# Side-chain chemistry at a minibinder interface with a HepT-like protein

The site on the HepT-like domain-containing protein from Ignavibacteria posed a mixed chemical problem. Its helices placed aromatic and aliphatic side chains among polar and charged ones, so a binder had to cover nonpolar surface without stranding groups that need water or a hydrogen-bond partner.

Target sequence: MHNQRYLQEVALELENLTFLIQELQKIIDAQELNEPDIVLKTATSSFMAQYYTGIENILKRISKYFSIPLPKSDSWHFELFSFFCNPPHSHLPILFTDDIKNEINELRKFRHRFHHGYSFTLEWDELLIGAKTVIDTFKPFSQNVNSFLQKSIKINS

Starting 64-residue minibinder: MKKFSSDDTAKALARFAERALENGENFDEVDSEIIRALEELVKHTNSEDVIKLAEAALKALKKR

This is the structural model for those sequences.
């Protein structure tokens, strides 16, 4: 039953990201009809940062389930990302396949700048490009996660 | 679908924050990011519905 909790928590993270993707898609679909105000720019920037946070929460949950310690250095965000690249750390899955690795790593860097207050310097066109990157990377990423989870279910059943 | 208000986006962000809390774990400074974003939304909106939803989300986030 403890496998069930872990699987449910990862599935809920993916559902939250699906909600986020839907909201970003609405913003992109309406871009030529809306003049961006501070509310729209703030929410768009926050959704982009929260996308990588949701990815990172999934990485943490997988790492914890397999008893792999989280990185502790000042560069721990990049180290955790690297655990799920090729080659992966230990027996962790490759979630950042070649088709999305560089794009998702750029989103990690964006969140770091957002944390340090640089989001207000971004032009709306840059935010829209980032939002498109979020949308384009989500389906391959979620497929990689779901494929791994399906293997985990079969092994444990 | 072509007409999309900033208030709708603000409500969506508040709902996202509540969904994230319901999963039971939040380990990092991302809570401070979304707190800051919700506080900015409250300052700039005239919608009582947005304020009410954002303040409820803020209260829940600040307890963690």
């Amino acid at each position: 039953m403890h496998n069930q909790r872990y699987l449910q928590e990862v599935a809920l993270e993916l559902e939250n990201l699906t909600f986020l993707i839907q909201e970003l898609q609405k913003i992109i679909d309406a871009q030529e009809l809306n003049e961006p105000d501070i509310v729209l720019k703030t929410a768009t920037s926050s959704f982009m940062a929260q996308y990588y946070t949701g990815i990172e929460n999934i990485l943490k949950r997988i790492s914890k389930y397999f008893s792999i310690p989280l990185p502790k250095s000042d560069s721990w965000h990049f180290e955790l990302f690297s655990f799920f690249c090729n080659p992966p750390h230990s027996h962790l899955p490759i979630l950042f396949t070649d088709d999305i690795k560089n794009e998702i790593n750029e989103l990690r860097k964006f969140r770091h700048r957002f944390h340090h207050g640089y989001s207000f310097t971004l032009e709306w066109d840059e935010l829209l490009i980032g939002a498109k990157t979020v949308i384009d990377t989500f389906k391959p990423f979620s497929q990689n996660v779901n494929s791994f989870l399906q293997k985990s279910i079969k092994i444990n059943s | 679908m072509k007409k999309f208000s900033s208030d709708d986006t603000a409500k969506a962000l508040a709902r996202f924050a509540e969904r994230a809390l319901e999963n039971g774990e939040n380990f990092d400074e991302v809570d401070s990011e979304i707190i800051r974003a919700l506080e900015e939304l409250v300052k700039h909106t005239n919608s009582e519905d947005v304020i009410k939803l954002a303040e409820a989300a803020l209260k829940a986030l600040k307890k963690r």

All structures were modelled, and the effects on binding are computed estimates that have not been tested experimentally. Each round mutated the template, the best binder up to that point.

## Round 1. F16M/E40Q

In the binder's first helix, F16 lay against target N16, F19, L20, F47 and Q50; in the second, E40 only grazed target T42. F16M/E40Q was predicted to be harmful. No reliable pose emerged, perhaps because flexible methionine filled this largely nonpolar patch less well than a ring.

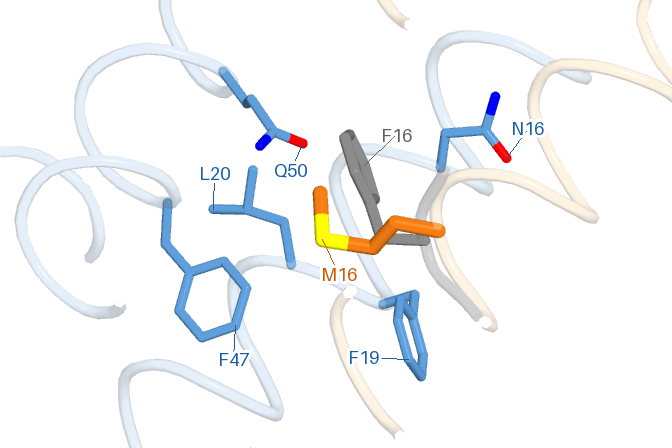
F16M beside target N16, F19, L20, F47 and Q50, with the old side chain gray, the new one orange and target residues blue. Dashes in these pictures mark polar contacts in a single prediction; the text follows the consensus of the predictions, so the two can differ.

## Round 2. F4L/A37D

Binder F4, near the N-terminus, rested on target K26, I27 and A30, while A37 in helix 2 hardly reached target T42 and S46. With F4L/A37D the modelled interface improved greatly, and this became the template. L4 contacted target I27, A30 and L40; D37 met target T42, S46 and F114 and hydrogen-bonded to S46. A better aliphatic fit, the new polar anchor or both could have been responsible.

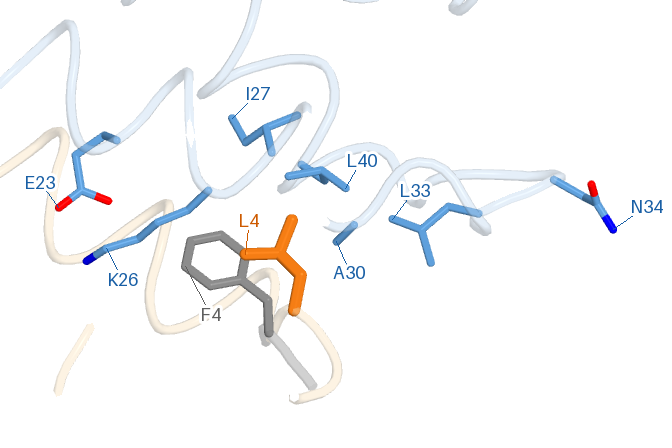
F4L near target K26, I27, A30 and L40.

## Round 3. F16I/D31E

Binder F16 occupied the patch around target F19 and F47, and the backbone of D31 in helix 2 hydrogen-bonded to target Q50. F16I/D31E was predicted to be severely damaging. The binder could not be placed confidently. Branched isoleucine may have lacked the ring's reach, although D31E could also have contributed.

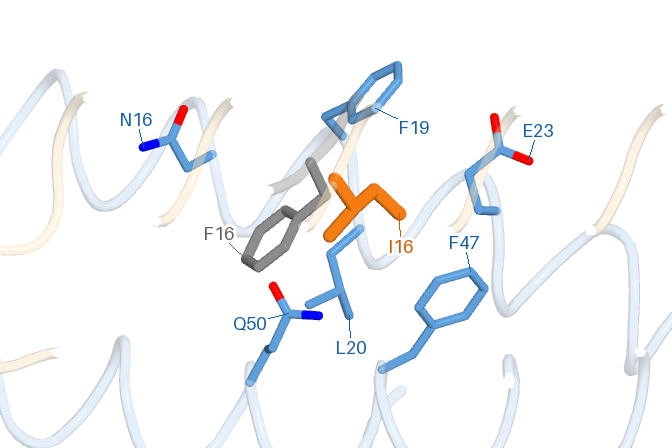
F16I among target N16, F19, L20, F47 and Q50.

## Round 4. R19W/N23R

Late in helix 1, binder R19 hydrogen-bonded to target N16 and leaned on F19, while binder N23 touched target L12 and bonded to E13 and the E9 backbone. R19W/N23R underperformed badly in silico. W19 touched target N16 and F19 without a hydrogen bond, and R23 bonded instead to target N16 and the L12 backbone. Binder F16 lost target F47, suggesting that the added bulk unsettled the helix.

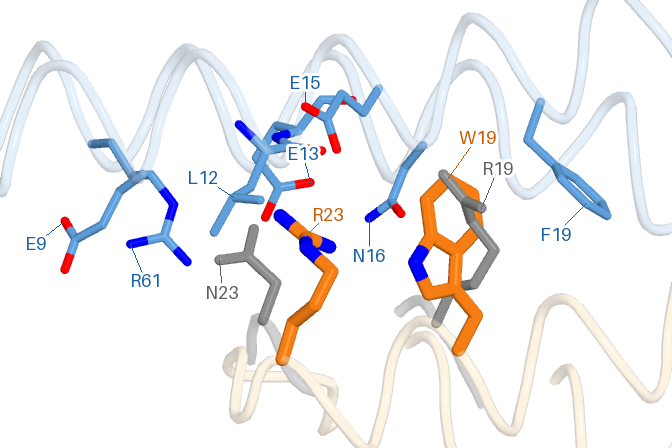
R19W and N23R near target E9, L12, E13, N16 and F19.

## Round 5. L4W/N26T

Binder L4 contacted target I27, A30 and L40, whereas N26, in the loop between the helices, had no stable partner. A steep loss of binding was predicted for L4W/N26T. No dependable pose was found; an oversized indole or an altered loop might explain this.

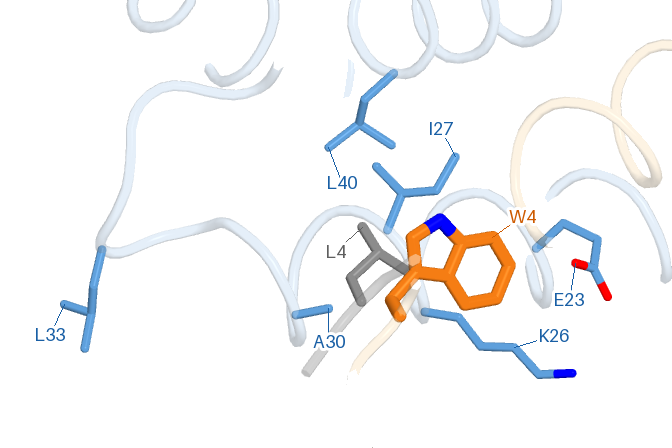
L4W near target K26, I27, A30 and L40.

## Round 6. L4Q/R19A

This pair replaced binder L4, on the nonpolar patch at target I27, and R19, beside target N16 and F19. The modelled interface deteriorated. Q4 held no lasting contact and A19 scarcely reached target N16. New contacts elsewhere, including binder E29 with target H77, apparently did not compensate.

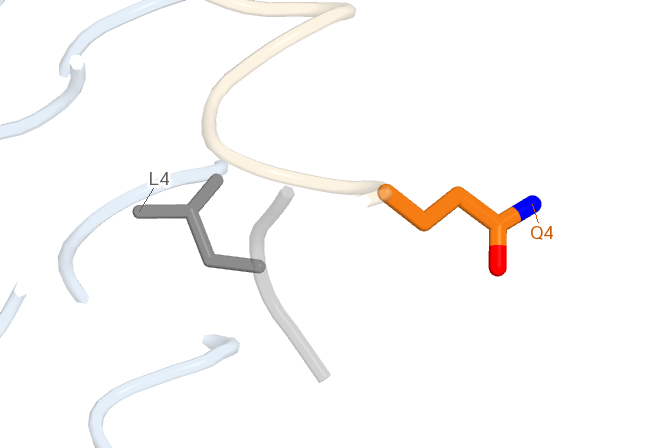
L4Q, with the old binder overlaid on the new pose and no target residue close enough to draw.

## Round 7. R19H/D31Y/H44Q

Binder R19 and the D31 backbone hydrogen-bonded to target N16 and Q50 respectively, and H44, late in helix 2, rested on target I38. R19H/D31Y/H44Q was predicted to be very harmful. With no trustworthy pose, the cause could not be traced.

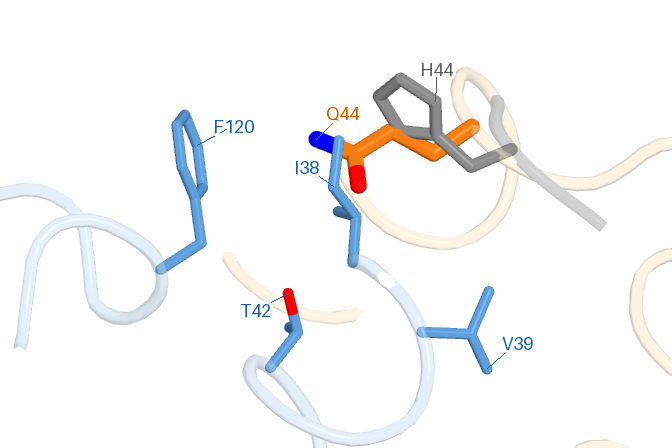
H44Q near target I38, V39, T42 and F120, with the variant overlaid on the earlier pose.

## Round 8. R15H/D37L/E40I

Binder R15 in helix 1 brushed target F19, D37 bonded to target S46 while touching T42 and F114, and E40 lay on target T42. R15H/D37L/E40I was predicted to diminish binding sharply. The pose was uncertain, but leucine cannot reproduce aspartate's hydrogen bond, making D37L a plausible cause.

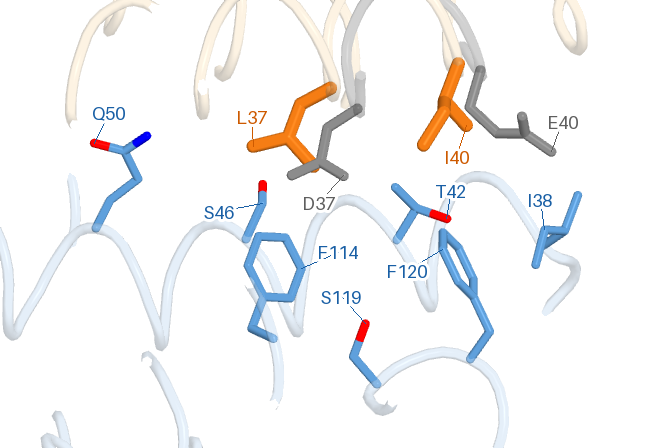
D37L and E40I near target I38, T42, S46 and F114.

## Round 9. E33N/E40I

In helix 2, binder E33 lay against target H115 and E40 against target T42. E33N/E40I outperformed the template in silico and replaced it. N33 gained a hydrogen bond to target H115, and I40 covered target I38 as well as T42, where a nonpolar group probably suited better than a carboxylate. Binder N23 exchanged its bonds to target E9 and E13 for one to N16. Since E40I appeared here too, it was unlikely to explain round 8 alone.

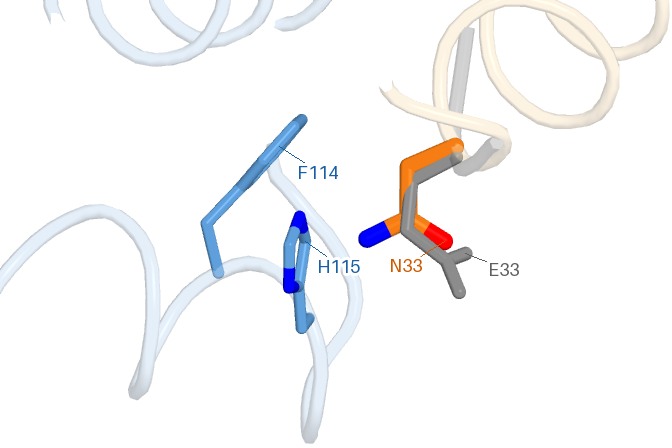
E33N beside target F114 and H115.

## Round 10. K3A/L41I

Binder K3 had no steady target contact, and L41 in helix 2 sat on target V39 and T42. K3A/L41I was predicted to be advantageous and was carried forward. A3 remained uninvolved, while I41 also reached target A43. Earlier branching may have suited this surface, though the two mutations were not separated.

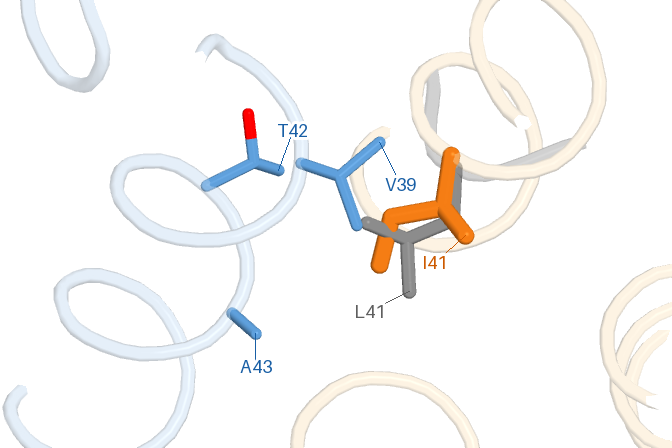
L41I against target V39, T42 and A43.

## Round 11. T9H/V30A

Binder T9 in helix 1 touched target I27, L40 and A43; V30 in helix 2 skimmed target Q50 and T53. T9H/V30A was predicted to be harmless but brought no clear gain, so the template stood. H9 hydrogen-bonded to target E23 and contacted K26, I27 and L40, while A30 had no steady contact. Binder L4, L13 and F16 lost target I27, A43 and F47 respectively, possibly cancelling the new bond.

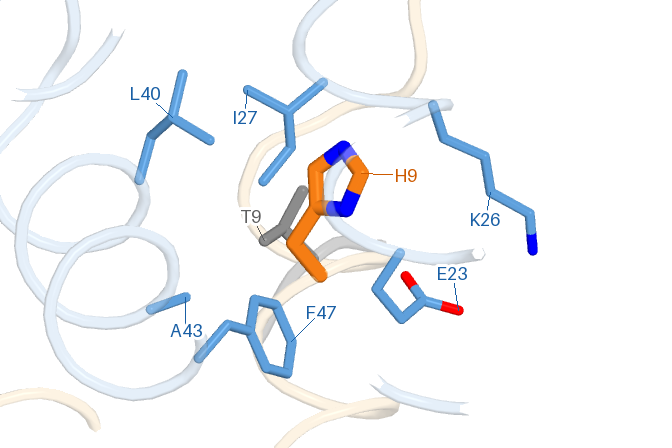
T9H among target E23, K26, I27, L40 and A43.

## Round 12. S6P/T9H

Early in helix 1, binder S6 hydrogen-bonded to target D37 and touched V39 and L40, and T9 met target I27, L40 and A43. S6P/T9H underperformed in silico. P6 kept its neighbours but lacked a donor for target D37, and H9 formed no bond to target E23. The packing losses of round 11 thus recurred, seemingly without polar compensation.

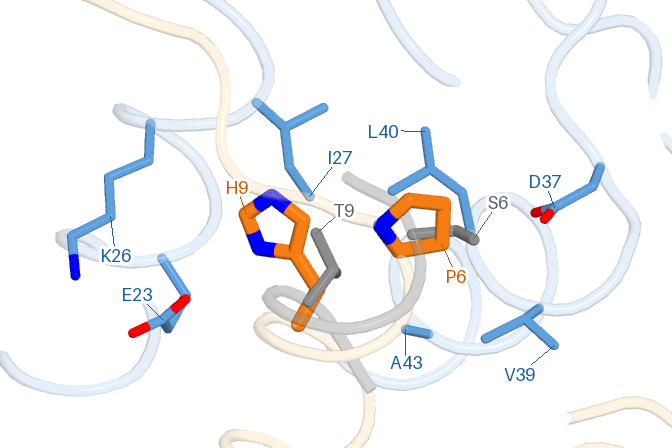
S6P and T9H near target E23, I27, D37, V39 and L40.

## Round 13. T9I/F27D

Binder T9 contacted target I27, L40 and A43, and loop residue F27 barely met target N57 and R61. T9I/F27D was predicted to be tolerated, with little net change, and was not retained. I9 touched target I27, L40 and F47, and D27 formed a salt bridge with target K60. Hydrogen bonds lost by binder E29 and D31 may have offset the gains.

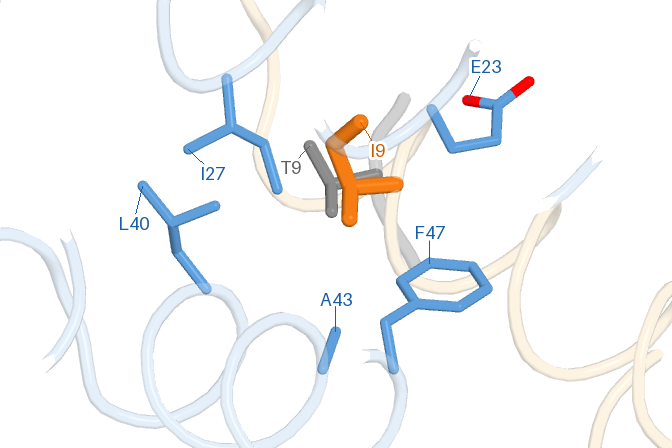
T9I near target I27, L40, A43 and F47.

## Round 14. A12V/F16N

Binder A12 in helix 1 touched target E23 and F47, one turn from F16 on its largely nonpolar patch. Under A12V/F16N the modelled interface deteriorated markedly. V12 added target F19, and N16 bonded to target Q50 but packed only against F19. That bond probably could not repay the uncovering of target L20 and F47.

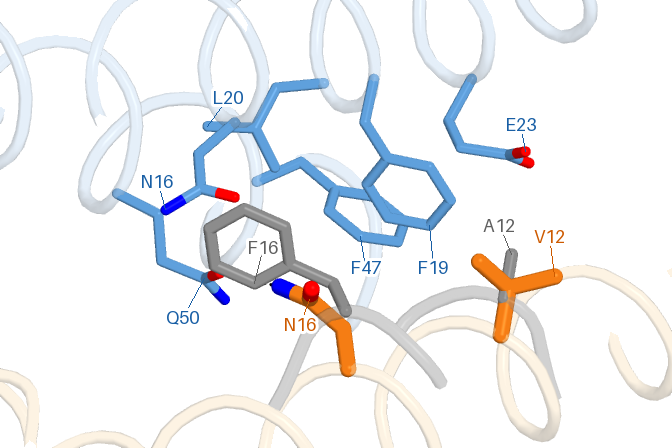
A12V and F16N near target F19, L20, E23, F47 and Q50.

## Round 15. A12L/N26L/E29Q

Binder A12 faced target E23 and F47, loop residue N26 had no firm partner, and the E29 backbone in helix 2 bonded to target N57. A12L/N26L/E29Q was predicted to be highly damaging. Yet L12 added target K26, L26 reached target L12 and E13, and Q29 kept its backbone bond. These contacts did not explain the outcome.

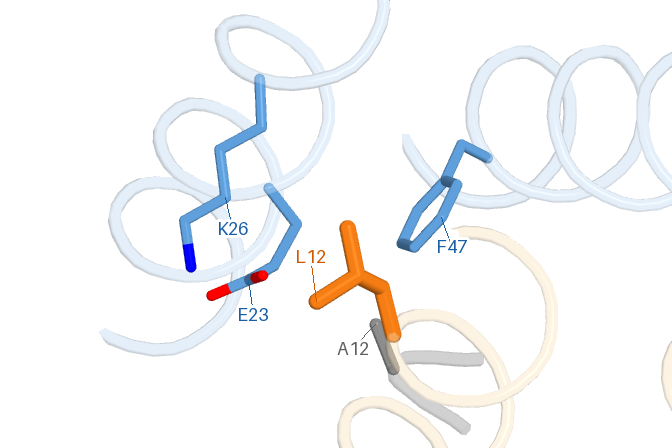
A12L beside target E23, K26 and F47.

## Round 16. T9H/F27D/V30A

Binder T9 rested on target I27, L40 and A43, while F27 grazed target N57 and R61, and V30 grazed target Q50 and T53. T9H/F27D/V30A was predicted to boost binding and became the template. The pose shifted: H9 bonded to target E23, D27 paired with target K60, and binder E25 with target K64. A30 remained marginal, and round 11's packing losses returned. Only F27D distinguished this variant from that round's, suggesting that charge pairing helped in this background, although F27D had brought no net gain alongside T9I.

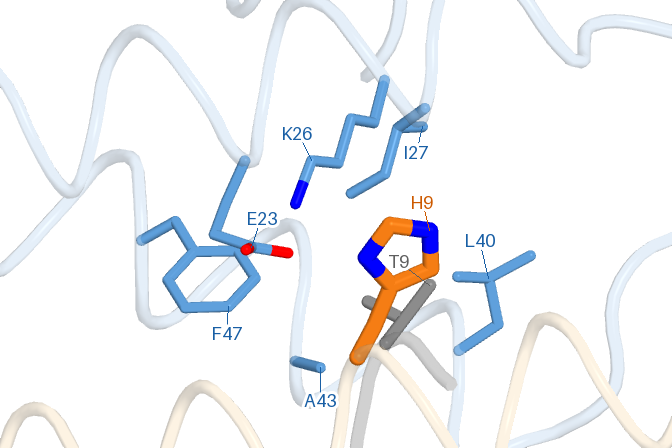
T9H near target E23, K26, I27, L40 and A43.

## What the target wants from a binder

The best design combined K3A/F4L/T9H/F27D/V30A/E33N/A37D/E40I/L41I. It far outperformed the start in silico, with a confidently modelled interface.

Final sequence: MKALSSDDHAKALARFAERALENGENDDEADSNIIRDLEIIVKHTNSEDVIKLAEAALKALKKR

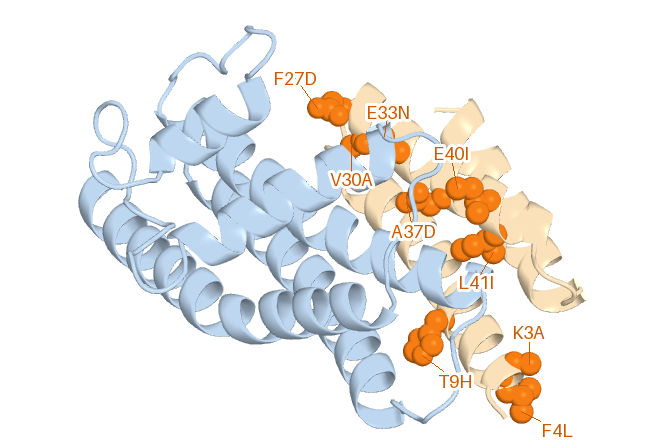
The final complex, with the target pale blue, the binder pale orange and side chains differing from the start as orange spheres.

The predictions favored a nonpolar core in helix 1, with binder F16 over target F19 and L20, L13 on target F47, and a small A12. Around it they favored hydrogen-bonding side chains: binder S6 for target D37, H9 for target E23 and R19 for target N16. The loop was best served by acids, with binder D27 and E25 facing target K60 and K64. In helix 2, short polar N33 and D37 suited target H115 and S46, while branched I40 and I41 covered the surface around target T42.

Variants that replaced binder F16 or R19, enlarged A12, removed the polar group at S6 or D37, or put tryptophan or glutamine at position 4 all had poorer predicted binding. Because each carried other mutations, these remain cautions rather than isolated effects.